The target is a DUF695 domain-containing protein from Planctomycetaceae.

Target sequence: MTEQPHEPEQEWLTATAMEDEYSVLFRLLPEIPQDISTADFPARVEIIWSYTSPNATGMPGPEDQQQMNQFEEQLVEIWLKTGLGHLTMLITGNQICEWQWYLRDAELALQVLNEALADAAPLPIEFHTEADPDWYAYSNFMEQVTA

Starting nanobody binder, numbered sequentially along its chain: QVQLVETGGGLVQPGGSLRLSCTASGFMVILYAMNWVRQAPGKGLEWLSGISAFGGSTYYADSVKGRFTISRDNAKNTLYLQMNSLQPDDTAVYFCAKAKRRGASGGFGLPDLDYWGQGTQVTVSS

Computed backbone of the complex, before any changes:
């Protein structure tokens, strides 16, 4: 039984960079899972969460971090565990947090998310989608950070 | 330190082509929307084209659509602008510019640009 549906953080690579005076933290899927075809997940979706840092670090405060963690767990439940998608990158710093997912079908996956959020208070998120059936955005970035 | 250096400008005949390059240091171009902007003599800044962070989505001002092509080589940390069918009113200093990650217009347009190169002169003249 290979039912390891929510271990994205156990195998994640971390990296840091600077954006002006702010640290930017990356959490990265270290490699493409061997049991998938990237062509089956051709829709790259960026989810951008805007927060206001309570101090000079540019990192989220405890309340924002808790809300962002809860949101990520919800995405894992509705997208990863259902086979709709894979999380590849999480980028946090300088007032924004960004999740990058590769999804089977962006329209369906966003509809599922909208239904899951229907009764919740509005979240400070934006969505951007584009086709990337080869996962080129992910692979190019990983080549630069692992080189 | 963030630096952007444009090269590839010069004198070209009407109808000709040029390819501009913009080499970045101090940041990774893949993380940001990258843009080309020009300033003709005695005129204001005109946004021309942008390419999205991480991906290959590209955008163009109507004045250059179909003639100019933006591209990016993330491994070389370099942005390009291929300019075809050049006309005398394309004469300008051409700048590459980096957007902020949280720009109001998604990183495409003058208000979102936080770092600029020194520019390269393009002159279209017989």
């Amino acid at each position: 039984m290979t039912e390891q549906p929510h271990e994205p953080e156990q195998e994640w690579l971390t990296a840091t960079a600077m954006e002006d005076e702010y640290s930017v933290l990356f959490r990265l899927l270290p490699e493409i899972p061997q049991d998938i075809s990237t062509a089956d997940f051709p829709a790259r979706v960026e989810i951008i969460w805007s927060y206001t840092s309570p101090n000079a670090t540019g990192m989220p405060g405890p309340e924002d971090q808790q809300q962002m963690n809860q949101f990520e767990e919800q995405l894992v439940e509705i997208w990863l565990k259902t086979g709709l998608g894979h999380l590849t990158m999480l980028i946090t710093g300088n007032q924004i947090c960004e999740w990058q997912w590769y999804l089977r079908d962006a329209e369906l996956a966003l509809q599922v998310l909208n239904e899951a959020l229907a009764d919740a208070a509005p979240l400070p998120i934006e969505f951007h989608t584009e086709a990337d059936p080869d996962w080129y955005a992910y692979s190019n970035f990983m080549e630069q950070v692992t080189a | 330190q963030v630096q952007l250096v444009e090269t590839g400008g010069g004198l070209v005949q009407p109808g000709g082509s040029l390819r501009l390059s913009c080499t970045a240091s101090g940041f990774m171009v893949i993380l940001y929307a990258m843009n080309w902007v020009r300033q003709a003599p005695g005129k204001g800044l005109e946004w021309l084209s942008g390419i999205s962070a991480f991906g290959g989505s590209t955008y163009y001002a109507d004045s250059v659509k179909g003639r100019f092509t933006i591209s990016r080589d993330n491994a070389k940390n370099t942005l390009y602008l291929q300019m075809n069918s050049l006309q005398p009113d394309d004469t300008a200093v051409y700048f590459c510019a980096k957007a902020k990650r949280r720009g109001a217009s998604g990183g495409f347009g003058l208000p979102d640009l936080d770092y600029w190169g020194q520019g390269t002169q393009v002159t279209v003249s017989s």

All structures and binding outcomes described here are computed predictions, not measurements.

## Mutant 1

Is a binder with asparagine in place of Ala53, lysine in place of Gly55 and tyrosine in place of Ser57 a weaker or stronger partner? Neither, the prediction suggests.

In CDR2, Asn53 gains a hydrogen bond to target Glu46 and Lys55 a salt bridge to target Asp132, while position 57 trades its hydrogen bond to target Glu130 for packing. The pose shifts and binder Arg101 loses its salt bridge to target Glu19, so gains and losses may cancel. The starting design remains the parent sequence, the best so far.

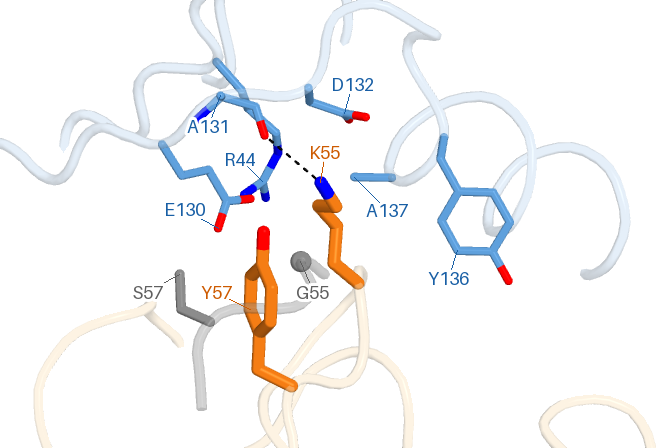
Lysine in place of Gly55 and tyrosine in place of Ser57 near target Glu130 and Asp132, with old side chains gray, new ones orange and target residues blue. The close-ups each come from a single predicted structure, whose polar contacts are dashed; the description keeps to bonds found in a majority of the models.

## Mutant 2

Do valine in place of Ile30 and arginine in place of Tyr32 improve binding? No; predicted binding is about the same.

In CDR1, Arg32 forms salt bridges with target Glu19 and Asp20, but the smaller Val30 loses target Asn140. The pose shifts and binder Arg101 gives up its bridge to Glu19, so one charge pairing may simply replace another.

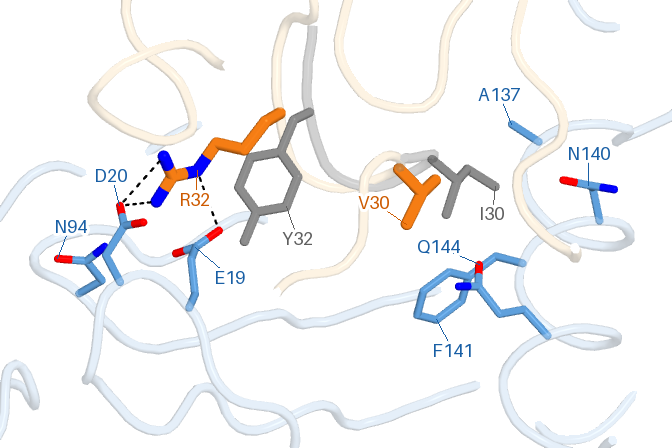
Valine in place of Ile30 and arginine in place of Tyr32, with target Glu19, Asp20 and Phe141.

## Mutant 3

With methionine in place of Leu31 and tyrosine in place of Phe54, would binding suffer? No, it is predicted to improve, and this becomes the parent sequence.

Met31 keeps target Phe26 and exchanges Phe141 for Ala17. Tyr54 retains target Ile91, Gln100 and Phe141 while exchanging Met89 for Phe26. A flexible chain and an aromatic ring plausibly suit this largely hydrophobic patch, though neither can be credited alone.

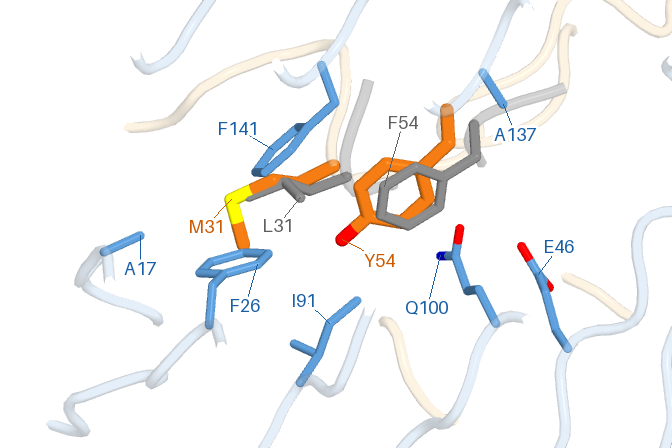
Tyrosine in place of Phe54 and methionine in place of Leu31, with target Phe26, Ile91 and Phe141.

## Mutant 4

Are isoleucine in place of Tyr54, tryptophan in place of Gly55 and asparagine in place of Arg102 favourable or unfavourable? Strongly unfavourable for predicted binding.

No reliable pose emerges. In the parent sequence, Tyr54 lies against the hydrophobic patch and CDR3's Arg102 against target Ile96. Losing these contacts, or crowding position 55, could be responsible.

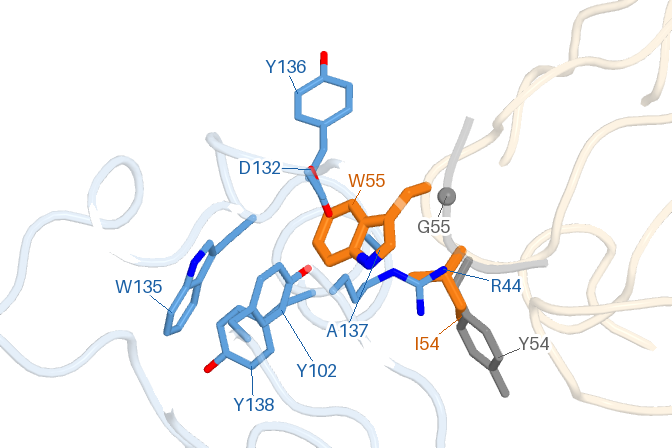
Isoleucine in place of Tyr54 and tryptophan in place of Gly55, overlaid on the parent pose near target Arg44 and Ala137.

## Mutant 5

Are arginine in place of Met31 and histidine in place of Tyr115 affinity-enhancing, affinity-reducing or neutral? Affinity-enhancing, as modelled, and both are carried forward.

Arg31 still rests on target Phe26 and takes over the salt bridge to target Glu19 from binder Arg101. Its long stem and positive tip seem suited to an aromatic residue near an acid. In CDR3, His115 lacks tyrosine's hydrogen bond to target Asp20, but binder Gly26 now bonds to that residue's backbone.

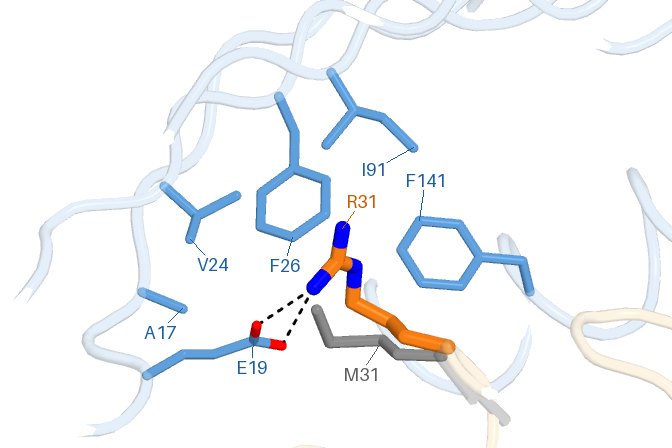
Arginine in place of Met31, with target Glu19 and Phe26.

## Mutant 6

Do phenylalanine in place of Tyr32 and glycine in place of Asp114 make a weaker or stronger partner? Much weaker, by prediction.

Without the hydroxyl, Phe32 still touches target Glu19 but cannot hydrogen-bond to it, and binder Gly26 loses its backbone bond. Position 114 in CDR3 has no lasting target contact either way, though glycine might loosen the loop.

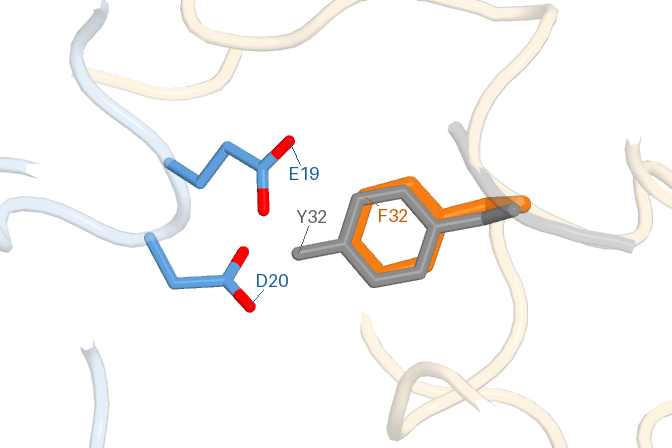
Phenylalanine in place of Tyr32, with target Glu19 and Asp20.

## Mutant 7

Do tyrosine in place of Arg101 and serine in place of Gly103 represent an improvement? No, a predicted regression.

In CDR3, Arg101 forms salt bridges with target Glu46 and Glu98 and leans on Ile96, whereas Tyr101 finds no stable contact. Position 103 only grazes the target before and after. Removing a positive charge from these acidic strands is the likelier cause.

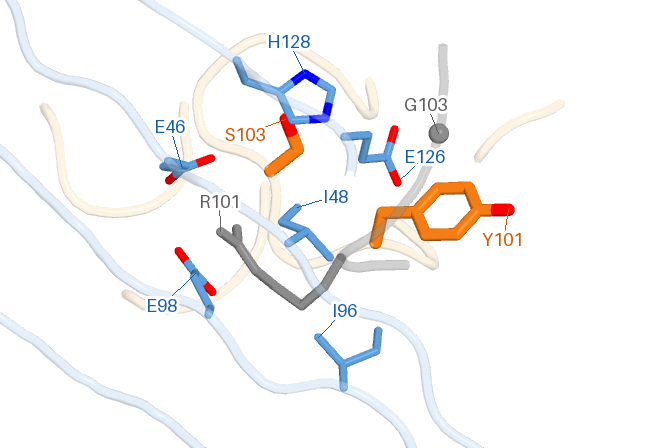
Tyrosine in place of Arg101 and serine in place of Gly103, with target Glu46, Glu98 and His128.

## Mutant 8

Would binding suffer with serine in place of Arg31 and isoleucine in place of Gly55? Yes, computed binding suffers greatly.

The short Ser31 loses both the salt bridge to target Glu19 and the packing against Phe26. Ile55 reaches target Glu130 and Asp132, but the pose shifts and binder Arg101 loses its bridge to target Glu98. The losses apparently outweigh the gains.

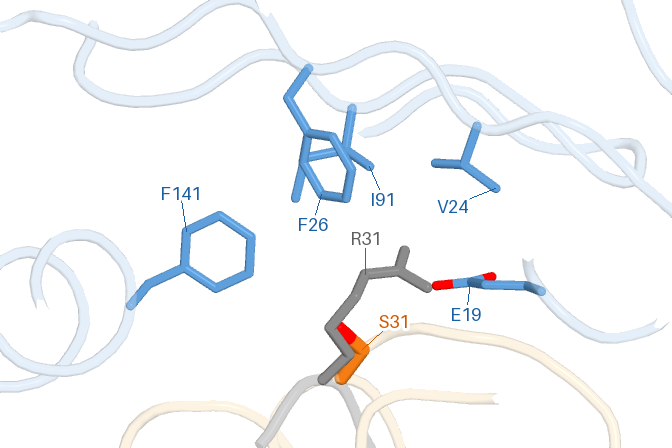
Serine in place of Arg31, with target Glu19 and Phe26.

## Mutant 9

Are leucine in place of Gly55, arginine in place of Ser57 and serine in place of Ala104 favourable or unfavourable? Highly unfavourable, according to the prediction.

In the parent sequence, Gly55 and Ser57 only brush the target, and CDR3's Ala104 makes no consistent contact. The mutant cannot be placed with confidence, so contacts do not explain the drop.

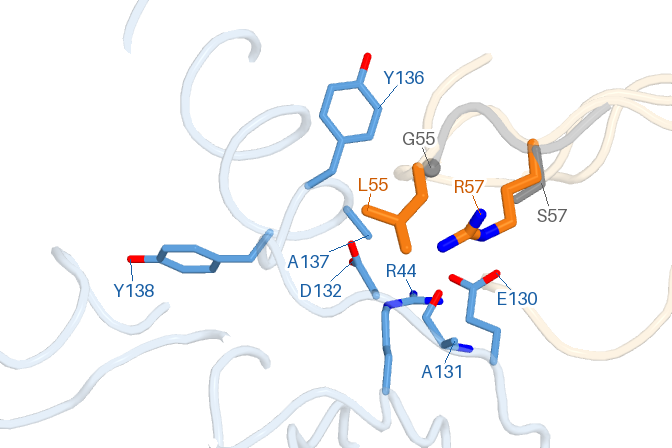
Leucine in place of Gly55 and arginine in place of Ser57, overlaid on the parent pose near target Arg44 and Glu130.

## Mutant 10

Do threonine in place of Ile30 and serine in place of Arg101 enhance affinity, reduce it or leave it alone? They sharply reduce predicted affinity.

The mutant's pose is uncertain. Smaller polar side chains probably cannot replace Ile30's packing on target Asn140 and Phe141, or Arg101's salt bridges to target Glu46 and Glu98.

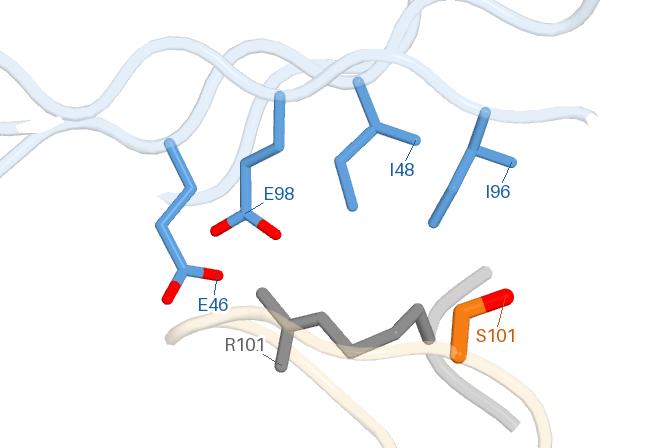
Serine in place of Arg101, overlaid on the parent pose near target Glu46 and Glu98.

## Mutant 11

Is a binder with serine in place of Arg31, isoleucine in place of Gly55 and lysine in place of Ser57 weaker or stronger? Far weaker, as modelled.

No dependable pose is found. As in mutant 8, removing Arg31's contacts with target Glu19 and Phe26 may matter, and adding lysine near target Glu130 brings no rescue.

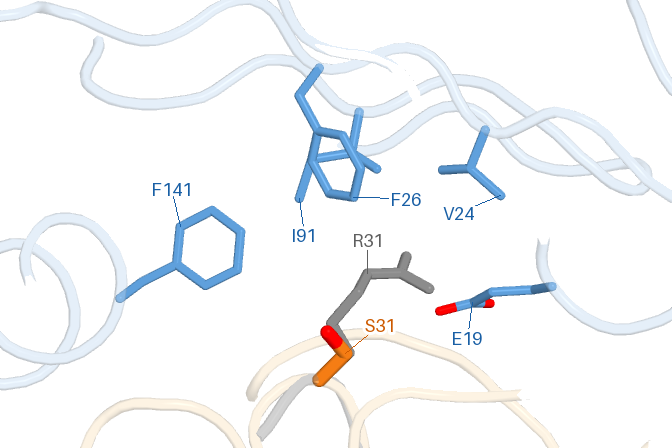
Serine in place of Arg31, overlaid on the parent pose near target Glu19 and Phe26.

## Mutant 12

Do tryptophan in place of Phe27 and glutamate in place of Arg31 improve binding? No, a large regression is predicted.

In CDR1, Trp27 lies against target Glu19 as phenylalanine does. Glu31 keeps contact with target Phe26 but sets a negative charge beside Glu19, and the pose shifts. Repulsion replacing a salt bridge is a likely explanation.

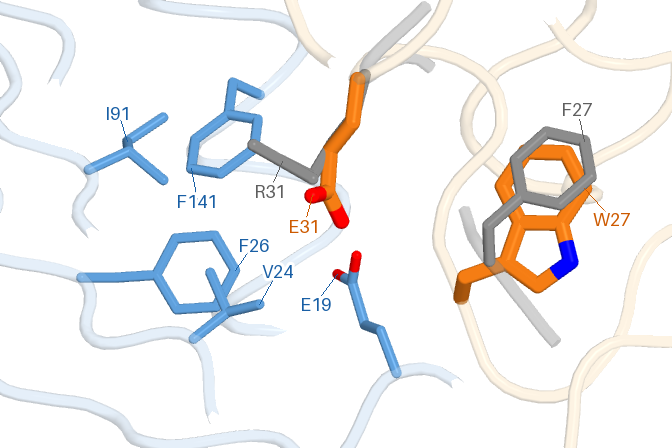
Glutamate in place of Arg31 and tryptophan in place of Phe27, with target Glu19 and Phe26.

## Mutant 13

With lysine in place of Gly26 and isoleucine in place of Met28, would binding suffer? Yes, it is expected to.

In CDR1, Lys26 preserves the backbone bond to target Asp20. Ile28 gains a backbone hydrogen bond to target Glu19 but loses methionine's packing on target Gln144, and the binder's framework Asn74 loses its bond there too. A looser hold on that helix may be the cost.

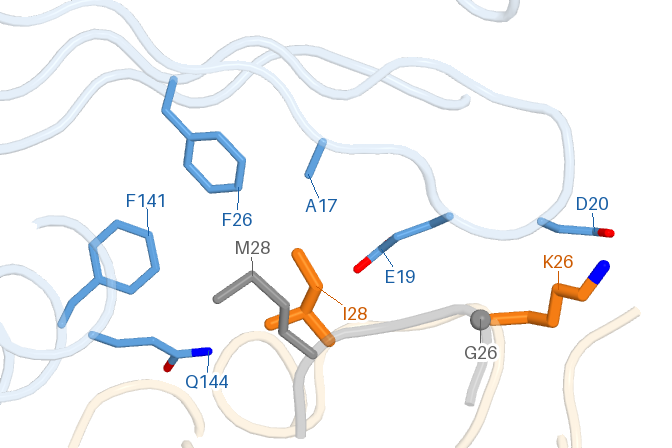
Isoleucine in place of Met28 and lysine in place of Gly26, with target Glu19, Asp20 and Gln144.

## Mutant 14

Are isoleucine in place of Phe27, methionine in place of Arg31 and leucine in place of Gly55 favourable or unfavourable? Favourable for predicted binding, and all three enter the parent sequence.

Ile27 only skims target Glu19 and Asp20. Met31 gives up the salt bridge but packs against target Glu19, Phe26 and Phe141, while Leu55 reaches target Glu130 and Asp132. The pose shifts, with binder Tyr54 gaining a hydrogen bond to target Glu98 and binder Tyr32 leaving Glu19. Leu55 also appears in the much poorer mutant 9, so its value may depend on the surrounding substitutions.

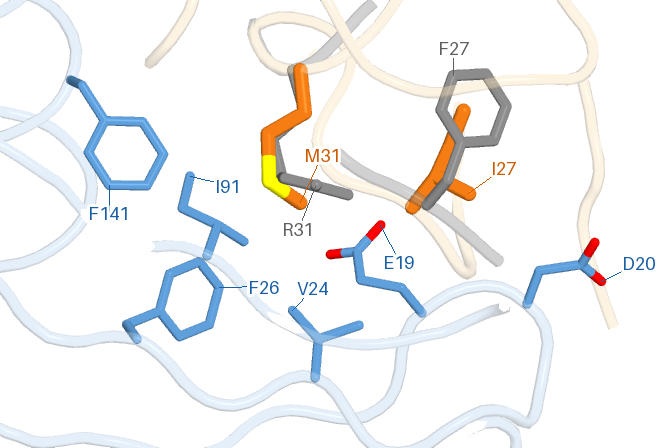
Methionine in place of Arg31 and isoleucine in place of Phe27, with target Glu19, Phe26 and Phe141.

## Mutant 15

Are glycine in place of Ser105 and tyrosine in place of His115 affinity-enhancing, affinity-reducing or neutral? Affinity-reducing, by prediction.

Tyr115 keeps the hydrogen bond that His115 now makes to target Asp20 and adds packing. However, Gly105 largely loses serine's contact with target His128, and binder Arg101 leaves target Ile48, suggesting a less well seated CDR3.

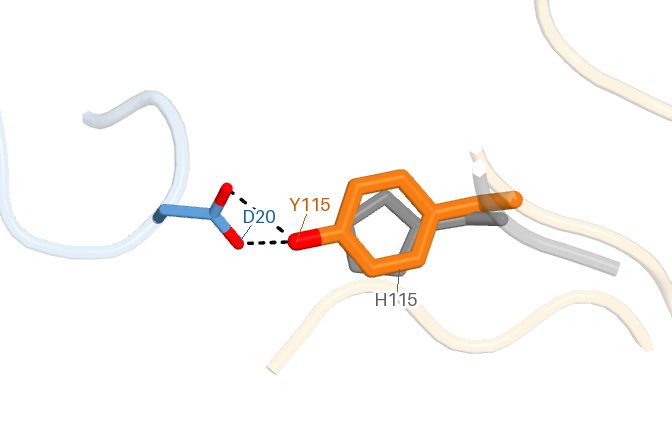
Tyrosine in place of His115, with target Asp20.

## Mutant 16

Do tyrosine in place of Ile30, lysine in place of Met31 and serine in place of Arg102 make a weaker or stronger partner? A far weaker one is predicted.

There is no trustworthy pose to inspect. In the parent sequence, Arg102 bonds to the target backbone at Ile91, Gly93 and Ile96 and pairs with Glu98, a network serine is unlikely to reproduce. Changing binder positions 30 and 31 may also disturb packing on target Phe141.

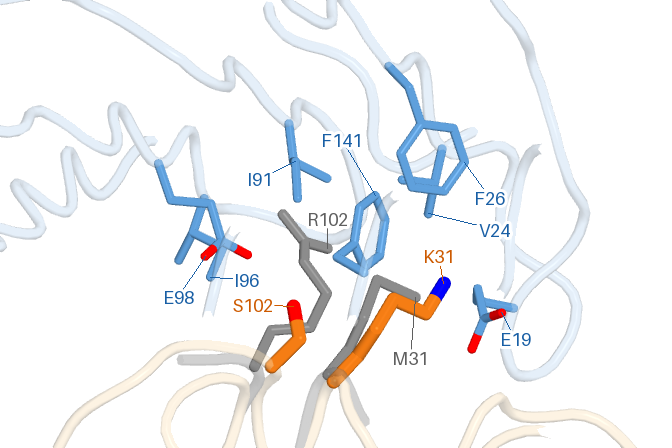
Serine in place of Arg102 and lysine in place of Met31, overlaid on the parent pose near target Phe26, Ile96 and Glu98.

## Mutant 17

Do aspartate in place of Leu55 and tyrosine in place of Arg101 represent an improvement? No, a steep regression in modelled binding.

Asp55 gains a salt bridge to target Arg44 but sits close to the negative Glu130. Tyr101 keeps target Ile96 while losing Ile48 and the salt bridge to Glu126. Both substitutions make the binder more negative, which probably suits this acidic surface poorly.

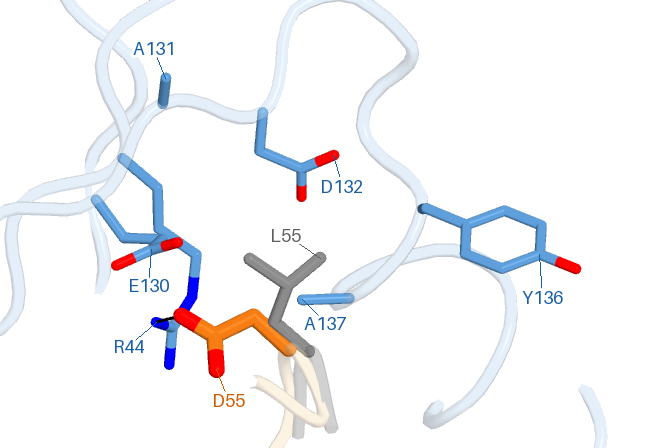
Aspartate in place of Leu55, with target Arg44 and Glu130.

## What the target wants

The best design is mutant 14, predicted to bind far better than the start. It accumulates isoleucine in place of Phe27, methionine in place of Leu31, tyrosine in place of Phe54, leucine in place of Gly55 and histidine in place of Tyr115.

Final sequence: QVQLVETGGGLVQPGGSLRLSCTASGIMVIMYAMNWVRQAPGKGLEWLSGISAYLGSTYYADSVKGRFTISRDNAKNTLYLQMNSLQPDDTAVYFCAKAKRRGASGGFGLPDLDHWGQGTQVTVSS

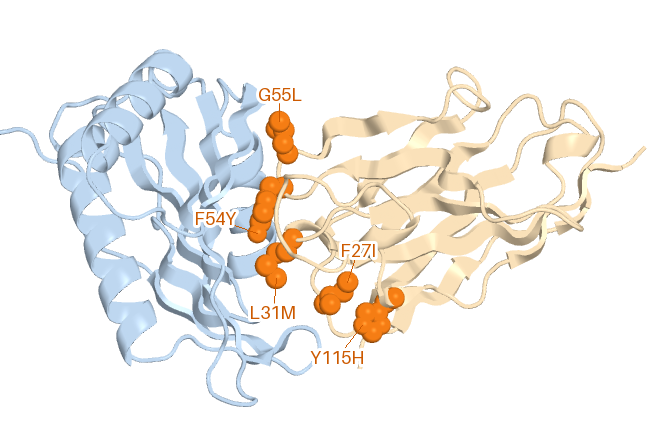
The final complex, with the target pale blue, the binder pale orange and side chains that differ from the start as orange spheres.

Because substitutions come in groups, preferences at single positions are inferences. The predictions favour hydrophobic side chains at binder positions 28, 30 and 31, gathered around target Phe141. Position 31 does well with a long chain spanning target Glu19 and Phe26, either methionine or arginine depending on context. In CDR2, they favour Tyr54, which both packs and hydrogen-bonds to target Glu98 and Gln100, with Leu55 beside it in the final setting.

In CDR3, they favour Arg101 and Arg102 against the target's acidic strands and exposed backbone, with Ser105 on target His128. Binder Gly26 and His115 hold target Asp20 through hydrogen bonds.

The predictions disfavour combinations that remove either of those arginines, shorten position 31 to serine, introduce glycine into CDR3, or place an acid beside target Glu19 or Glu130.